# A minibinder against a Bacteroidales bacteriohemerythrin

## The starting design and its site

The target was a bacteriohemerythrin from Bacteroidales, possibly one domain of the full protein, and the starting design was an 87-residue minibinder. Nothing was tested in the laboratory: all structures and effects on binding described here were computed.

Target: MKIVEWSPKYSVSIKSIDDDHIKLLNTINKLFDSISKGKANAVIYDILNELEQYSNFHFNREETFFRQTNYPESVEHIKEHEAFKQKIQEIKKEVSDNKSIAIPELLGFLSSWLKDHIANSDKAYEEHFKKHGVV

Starting design: DEEDEAAKRLLKEAIALLRRLISQFAKAPKGLRSKEQRERYKKGYENIADNLIDNAEDMKEESGDDEFYDEAIRKLRELKREVKRIQ

Computed backbone of the complex, before any changes:
């Protein structure tokens, strides 16, 4: 069961980054699928852990390319990365503290955040990376 | 083909799940959750519907089965309106 579908419209024409994005979308779909199976509370921490690890790896890849190419919008883009990382840490702490989590809100936030980030912020660097030989 | 029929089946299942979640939320005692938590749930359901609409629009463009996907989008938009009306 999928809440987000990969589409060619999300591609930034760089295979490593597109693969990162697909992996992140698949992780979100794991959470959605767990709701359909009544298992969301049992697996949410592990899914958040995977999402954190995959997003940190992916963000580090992008930020390395920003540095290598002197991407003009890197500061604002990195602020988006930091805000997401902080939000994930906050949610992980709430889960580990047995606080009540509105799982539909979390799922809506993750899916919308990631799709918007890919479609807008990441698309914005596509031409710059191509001009500087990032493949 | 097989991939297209699987995509349609998964979308129907996702819509059915969202409908059940909204129905259960609407029937839950209002005192179970704070007003702030209730708005967070409602926003979550609206966002889930929006994401499924995006999926249906992409699938429609790729498959060309306008009738199926237009009906799915109509159902999802109706669910969004239902969520907005929940007190």
């Amino acid at each position: 069961m999928k809440i987000v579908e990969w589409s060619p419209k999300y591609s930034v024409s760089i295979k490593s980054i597109d693969d990162d994005h697909i992996k992140l979308l698949n992780t979100i779909n794991k959470l959605f699928d767990s709701i359909s199976k009544g298992k969301a509370n049992a697996v949410i921490y592990d899914i958040l852990n995977e999402l954190e690890q995959y997003s940190n790896f992916h963000f580090n890849r992008e930020e390395t390319f920003f540095r290598q190419t002197n991407y003009p919008e890197s500061v604002e883009h990195i602020k988006e990365h930091e805000a997401f990382k902080q939000k994930i840490q906050e949610i992980k702490k709430e889960v580990s503290d047995n606080k009540s989590i509105a799982i539909p809100e979390l799922l809506g936030f993750l899916s919308s955040w990631l799709k918007d980030h890919i479609a807008n912020s990441d698309k914005a660097y596509e031409e710059h990376f191509k001009k500087h030989g990032v493949v | 083909d097989e991939e297209d029929e699987a995509a349609k089946r998964l979308l129907k299942e996702a819509i059915a799940l969202l409908r059940r979640l909204i129905s259960q939320f609407a029937k839950a005692p209002k005192g179970l959750r704070s007003k702030e938590q209730r708005e967070r749930y409602k926003k979550g359901y609206e966002n889930i519907a929006d994401n499924l609409i995006d999926n249906a629009e992409d699938m429609k463009e790729e498959s060309g089965d306008d009738e199926f996907y237009d009906e799915a989008i109509r159902k999802l938009r109706e669910l969004k309106r239902e969520v907005k009306r929940i007190q």

The binder met the target with two helices. On the first, Ala14, Leu17 and Leu21 covered target Met1, Phe32, Ile35 and Ser36. On the second, Arg40, Tyr41, Tyr45, Asn47 and Ile48 lay along the target stretch from Ala102 to Gly108, with Ile48 also reaching target Ile3 and Phe32. Farther along, binder Asn51, Asp54, Asn55, Asp58 and Met59 met the target's N-terminal segment, Ser111 and Lys115.

Each trial made one change to the baseline, meaning the best design up to that point, and was compared with it.

## The rim and the patch around target Phe32

Trial 1 made Ser23Asn on the binder's first helix, where serine had no consistent contact with the target. The design ranked about level with the baseline and was not kept. Asparagine found no partner either, so the swap probably just exchanged one polar group for another outside the interface.

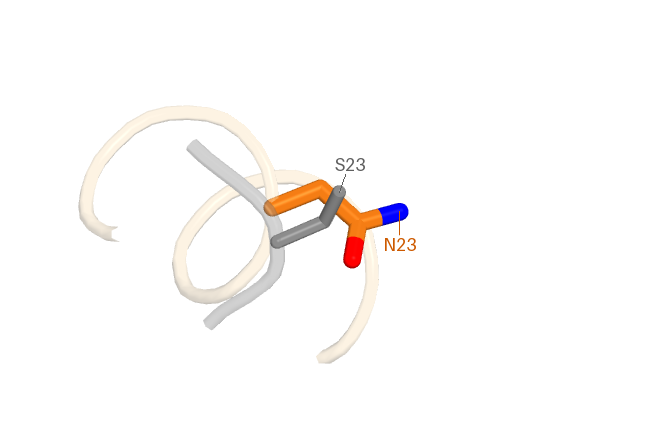
Ser23Asn, with no target residue near enough to draw; close-ups show the old side chain in gray, the new one in orange and target residues in blue. The close-ups each come from a single predicted structure, whose polar contacts are dashed; the description keeps to bonds found in a majority of the models.

In trial 2, Asp54Asn removed the charge from a second-helix residue that formed a salt bridge with target Lys115. Predicted affinity was essentially unchanged, and the baseline stayed. Asparagine only grazed the lysine, suggesting that the ion pair had contributed little, as is common where water competes for the charges.

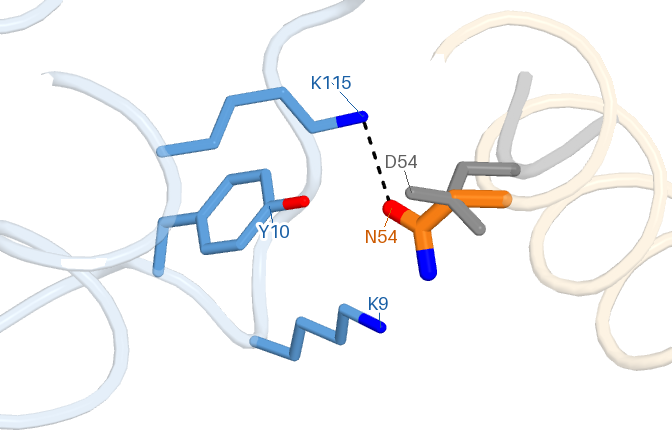
Asp54Asn with target Lys9, Tyr10 and Lys115.

Trial 3, Ile48Ala, shortened the second-helix side chain that rested on target Ile3, Phe32, Pro104 and Leu107. This design was far less likely to bind, by the model, and was dropped. No reliable pose emerged, so its contacts could not be read. A methyl group was presumably too small to fill the space among those nonpolar residues.

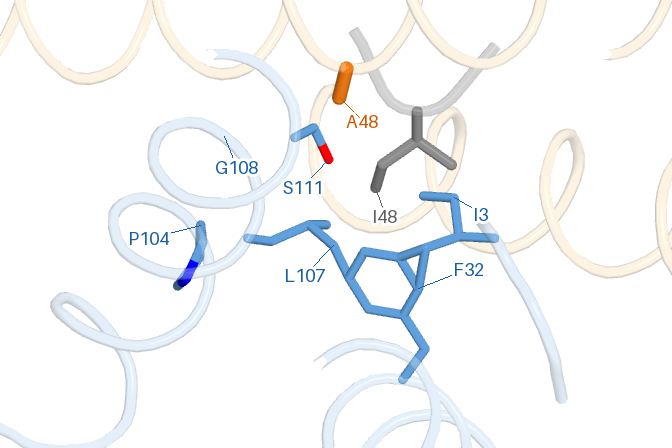
Ile48Ala with target Ile3, Phe32, Pro104 and Leu107.

Glu13Leu, in trial 4, replaced a first-helix glutamate that only brushed target Met1. The change was computed to be roughly neutral and was not adopted. Leucine lay against target Phe32, Ile35 and Leu107, but the binder took a different pose, so the new packing may have replaced the old fit without adding to it.

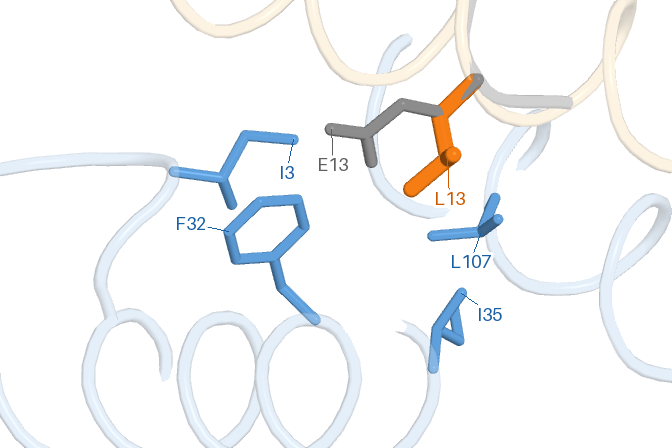
Glu13Leu with target Phe32, Ile35 and Leu107, the old binder overlaid on the new pose.

## Along target Pro104 to Gly108

Trial 5 introduced Tyr45Val on the second helix, where the ring lay against target Pro104. Predicted affinity was lower, and tyrosine stayed. Valine hardly reached the proline. Binder Leu21 ceded target Ile35 to Leu17, which left target Met1, and binder Tyr41 lost target Ala102. Aromatic rings stack well on proline, and this one may have steadied the surrounding contacts too.

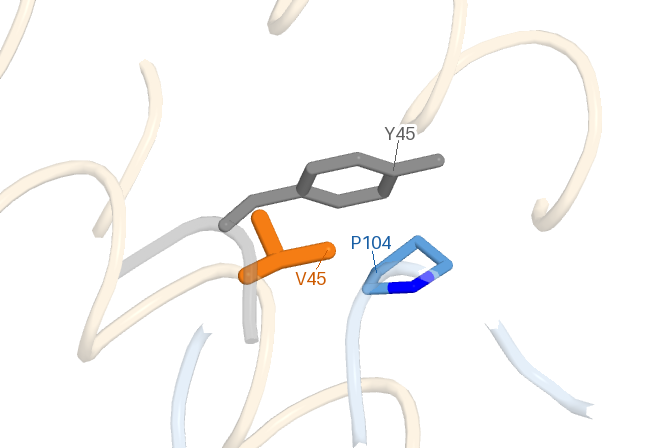
Tyr45Val with target Pro104.

Trial 6 made Arg40His, replacing a second-helix arginine that lay against target Glu105 and formed a salt bridge with it. The change was predicted to destabilize the complex severely and was discarded. Histidine held no lasting contact, and the pose shifted: binder Tyr41 left target Ala102 and Pro104, while binder Leu32 and Arg33 met target Ile101 and Glu94, respectively. Shorter and mostly uncharged, histidine probably could not engage this acidic edge.

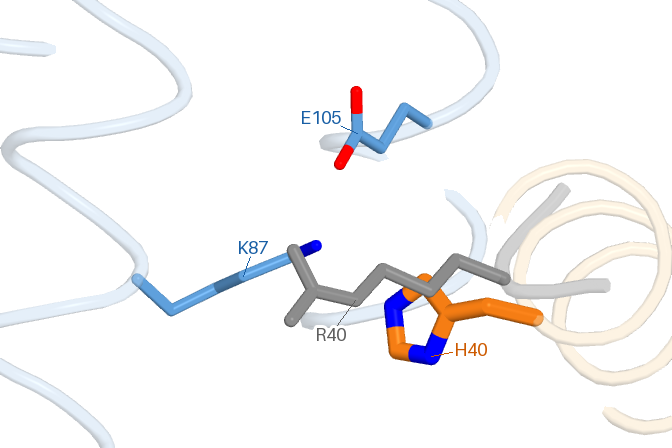
Arg40His with target Lys87 and Glu105, the old binder overlaid on the new pose.

With Ile48Phe, trial 7 put a ring in place of the isoleucine among target Ile3, Phe32, Pro104 and Leu107. It ranked lower than the baseline and was set aside. Phenylalanine kept those partners except Pro104, but the binder shifted, separating its Ala14 from target Phe32 and its Asn51 from target Ile3. New polar contacts elsewhere evidently did not compensate for a ring that seemed to fit poorly.

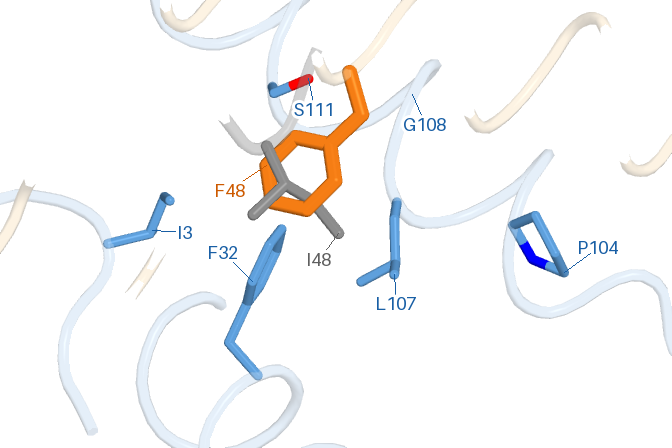
Ile48Phe with target Ile3, Phe32, Pro104 and Leu107.

Trial 8, Ile48Trp, placed a still larger ring in the same nonpolar cluster. It was computed to be unfavorable, so isoleucine remained. Tryptophan touched target Phe32, Leu107 and Gly108 but neither Ile3 nor Pro104. The pose moved again, and binder Ala14 and Asn51 lost the same contacts as before, suggesting that shape mattered here as well as hydrophobicity.

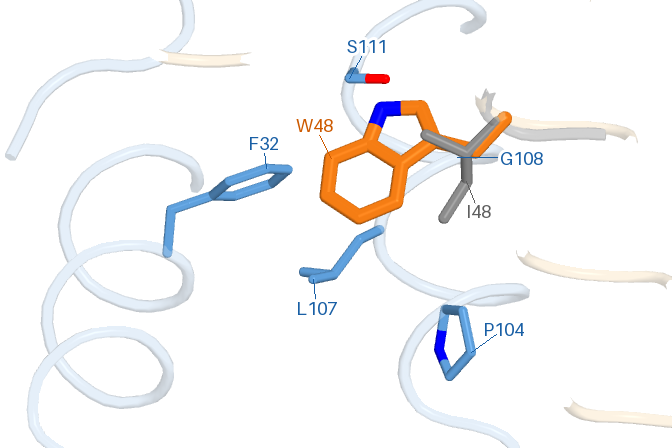
Ile48Trp with target Phe32, Pro104, Leu107 and Gly108, the old binder overlaid on the new pose.

In trial 9, Asn47Arg lengthened a second-helix residue that lay over target Gly108. Predicted affinity was higher, and this design became the baseline. Arginine had the same partner and no new salt bridge, so the contacts did not explain the gain. Its longer chain may have covered the flat surface at the glycine better, and arginine also generally favors a helix more than asparagine does.

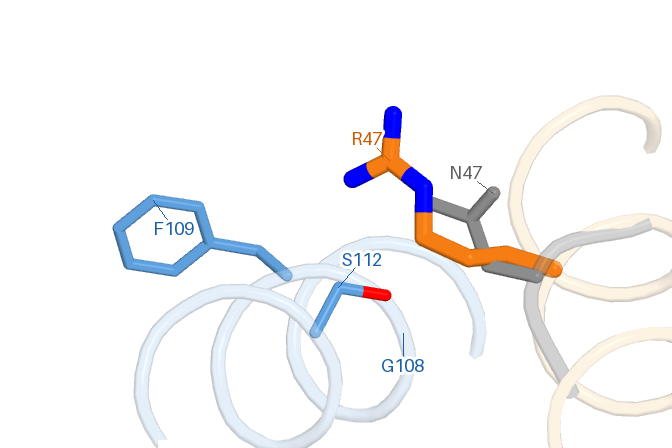
Asn47Arg with target Gly108, Phe109 and Ser112.

## Across the length of the interface

Trial 10 made Asn51Lys on the second helix, where asparagine touched target Ile3 and hydrogen-bonded to target Ser111 and Lys115. The design ranked far lower and was not kept. Lysine lay against target Ile3, Ser111 and Ser112 without those hydrogen bonds, and binder Asp58 took over the salt bridge to target Lys115 from Asp54. A positive charge was probably costly between a nonpolar residue and the target's own lysine.

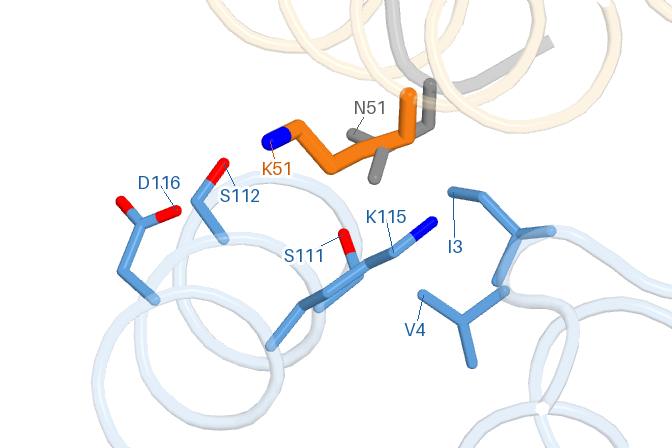
Asn51Lys with target Ile3, Ser111, Ser112 and Lys115.

Tyr41Thr, in trial 11, replaced a second-helix ring that covered target Ala102 and Pro104 and, in this baseline, hydrogen-bonded to the backbone of target Ile101. By the model, the variant was less likely to bind, and tyrosine was retained. Threonine made only glancing contact with target Ala102, Pro104 and Glu105. It appeared too short to supply either the packing or the hydrogen bond.

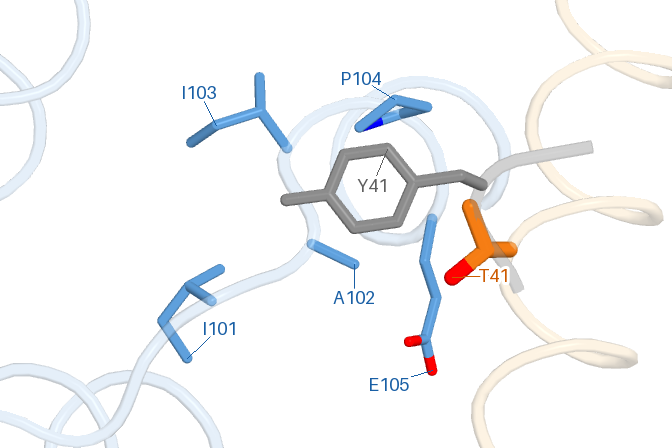
Tyr41Thr with target Ile101, Ala102, Pro104 and Glu105.

Trial 12 tested Ile48Tyr, with the isoleucine still seated on target Ile3, Phe32, Pro104 and Leu107. Predicted affinity was much lower, and the baseline stood. Tyrosine touched target Ile3, Phe32 and Ser111 but missed Pro104 and Leu107, while binder Ala14 and Leu17 both came off target Phe32. Like the other rings it seemed the wrong shape, and its hydroxyl may have added a cost in nonpolar surroundings.

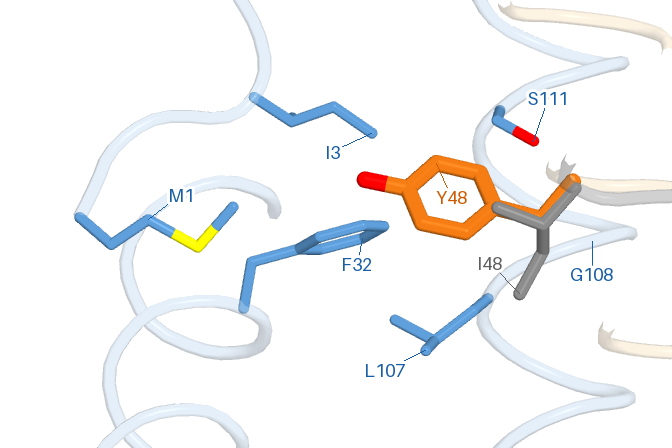
Ile48Tyr with target Ile3, Phe32, Leu107 and Ser111, the old binder overlaid on the new pose.

Trial 13, Arg40Lys, exchanged the arginine paired with target Glu105 for another basic residue. The change was predicted to stabilize the complex and was carried forward alongside Asn47Arg. Lysine lay against target Ala102 and Glu105, though without a salt bridge in this structure. Considering histidine as well, the site seemed to suit a long, flexible, positive side chain, with the slimmer lysine perhaps settling closer to the target's loop.

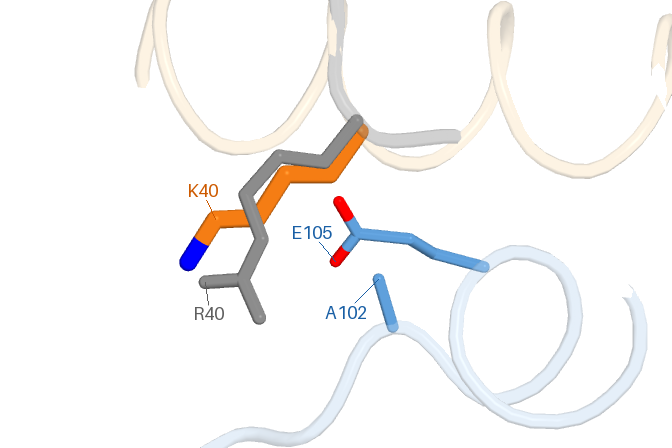
Arg40Lys with target Ala102 and Glu105.

In trial 14, Leu17Tyr enlarged the first-helix residue lying on target Met1, Phe32 and Ser36. It was computed to be strongly unfavorable and was dropped. Yet tyrosine kept those partners, added target Ile35 and hydrogen-bonded to the backbone of Ile35 and Ser36. The contacts did not account for the loss, although crowding or the cost of burying a hydroxyl could have contributed.

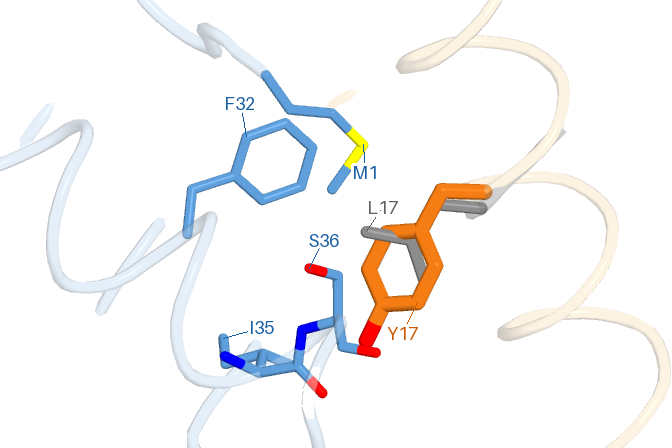
Leu17Tyr with target Met1, Phe32, Ile35 and Ser36.

## Around the target's N-terminal segment

Trial 15 made Asn51Phe, replacing an asparagine that now touched target Ile3 and hydrogen-bonded to target Lys115. The design ranked higher and became the baseline. The ring nestled against target Ile3, Val4, Ser111 and Leu114, and binder Leu10 gained target Ile3, Val4 and Glu5. Some contacts lapsed: binder Ala14 with target Phe32, Leu17 with target Met1, and Ile48 with target Ile3. Together with the lysine result, this suggested a largely nonpolar pocket that rewarded filling more than hydrogen bonding.

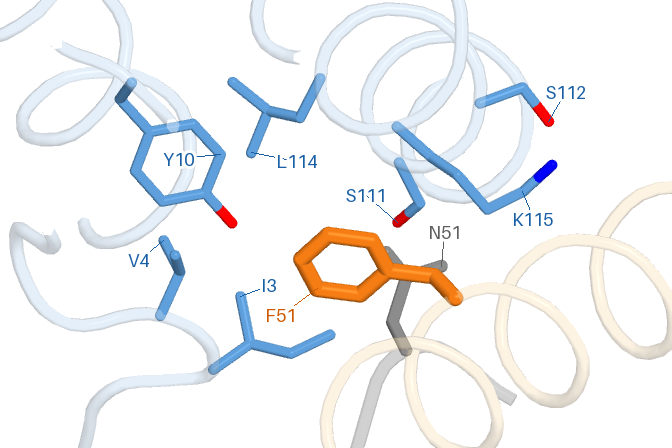
Asn51Phe with target Ile3, Val4, Ser111, Leu114 and Lys115.

Leu10Met, in trial 16, altered the first-helix residue now lying along target Lys2, Ile3, Val4 and Glu5. Predicted affinity barely moved, and leucine stayed. Methionine had the same partners, as might be expected of a flexible nonpolar side chain of similar size.

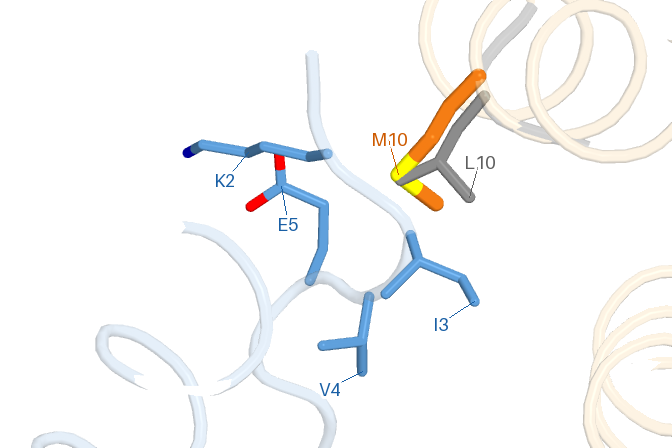
Leu10Met with target Lys2, Ile3, Val4 and Glu5.

Trial 17, Arg47Gln, took the charge off the binder residue covering target Gly108. The variant was about as likely to bind, by the model, and arginine was kept. Glutamine stayed on the glycine and hydrogen-bonded to target Ser112 and the backbone of target Phe109, while binder Leu10 lost target Val4. The earlier gain over asparagine therefore probably owed more to length or helix preference than to charge.

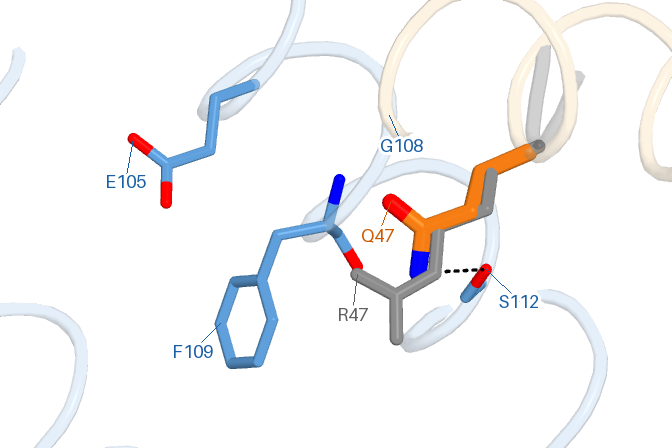
Arg47Gln with target Gly108, Phe109 and Ser112.

Trial 18 made Asn55Gln on the second helix, where asparagine was now hydrogen-bonded to target Lys9. The two designs ranked about equally, leaving the baseline in place. Glutamine bonded to the backbone of target Ile3 instead, apparently trading one polar contact for another of similar worth.

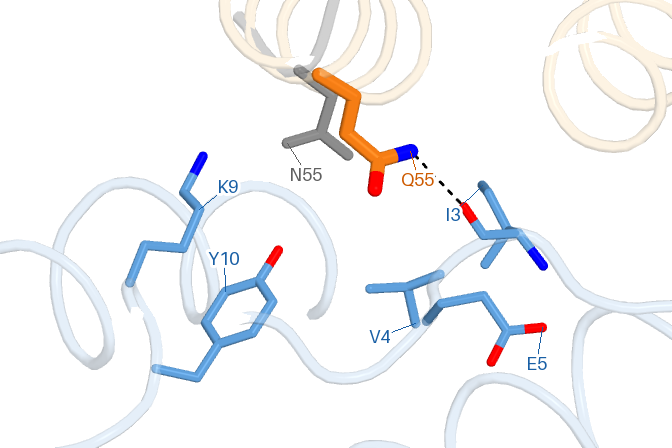
Asn55Gln with target Ile3 and Lys9.

In trial 19, Leu10Trp replaced the leucine that ran along target Lys2 to Glu5. It was predicted to destabilize the complex greatly and was not adopted. Tryptophan touched target Lys2, Ile3 and Val4 and hydrogen-bonded to the Lys2 backbone, but lost Glu5. Since methionine was tolerated, the bulk and rigidity of the ring were the likelier problem.

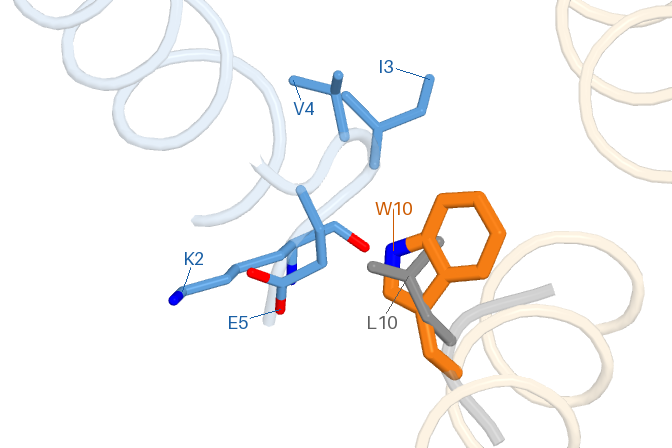
Leu10Trp with target Lys2, Ile3, Val4 and Glu5.

## The final design

The best design was the one from trial 15, carrying Arg40Lys + Asn47Arg + Asn51Phe. It ranked far higher than the start, and its interface was predicted with confidence.

Final design: DEEDEAAKRLLKEAIALLRRLISQFAKAPKGLRSKEQREKYKKGYERIADFLIDNAEDMKEESGDDEFYDEAIRKLRELKREVKRIQ

In this complex, binder Lys40 formed a salt bridge with target Glu94 while resting on Glu105, and binder Ile48 lay on target Leu107 and Gly108. Binder Asp54, Asn55 and Asp58 gathered around target Lys9.

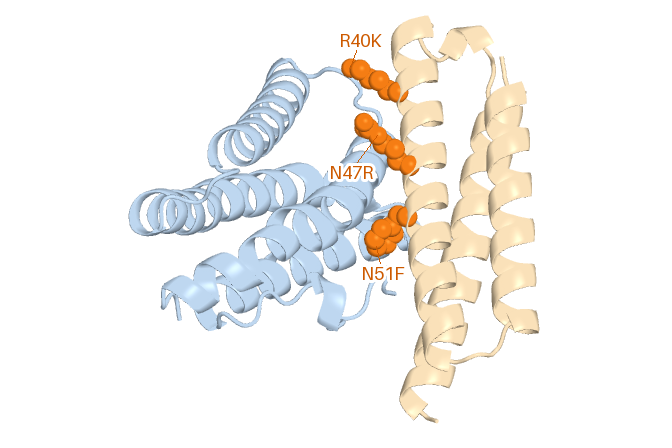
The whole final complex, with the target in pale blue, the binder in pale orange and the side chains that differ from the start as orange spheres.

## What the target wants from a binder

The predictions favored a nonpolar center with closely matched shapes. Binder position 48 did best with isoleucine near target Leu107, and position 51 with phenylalanine against target Ile3, Val4 and Leu114. Tyrosines at binder positions 41 and 45 were preferred over smaller residues for covering target Pro104. On the first helix, medium aliphatic side chains were favored: leucine or methionine at 10, along the target's N-terminus, and leucine at 17, on target Phe32.

At the edges, the predictions favored a long basic residue at binder position 40, preferably lysine, near target Glu94 and Glu105, and arginine or glutamine at 47 over target Gly108. Conservative polar swaps at binder positions 23, 54 and 55 made little computed difference.

The changes to avoid, by the model, were alanine or an aromatic ring at binder position 48, lysine at 51, histidine at 40, tyrosine at 17 and tryptophan at 10. Extra contacts alone did not signal higher predicted affinity, and among the rings introduced, only phenylalanine at 51 was computed to be favorable.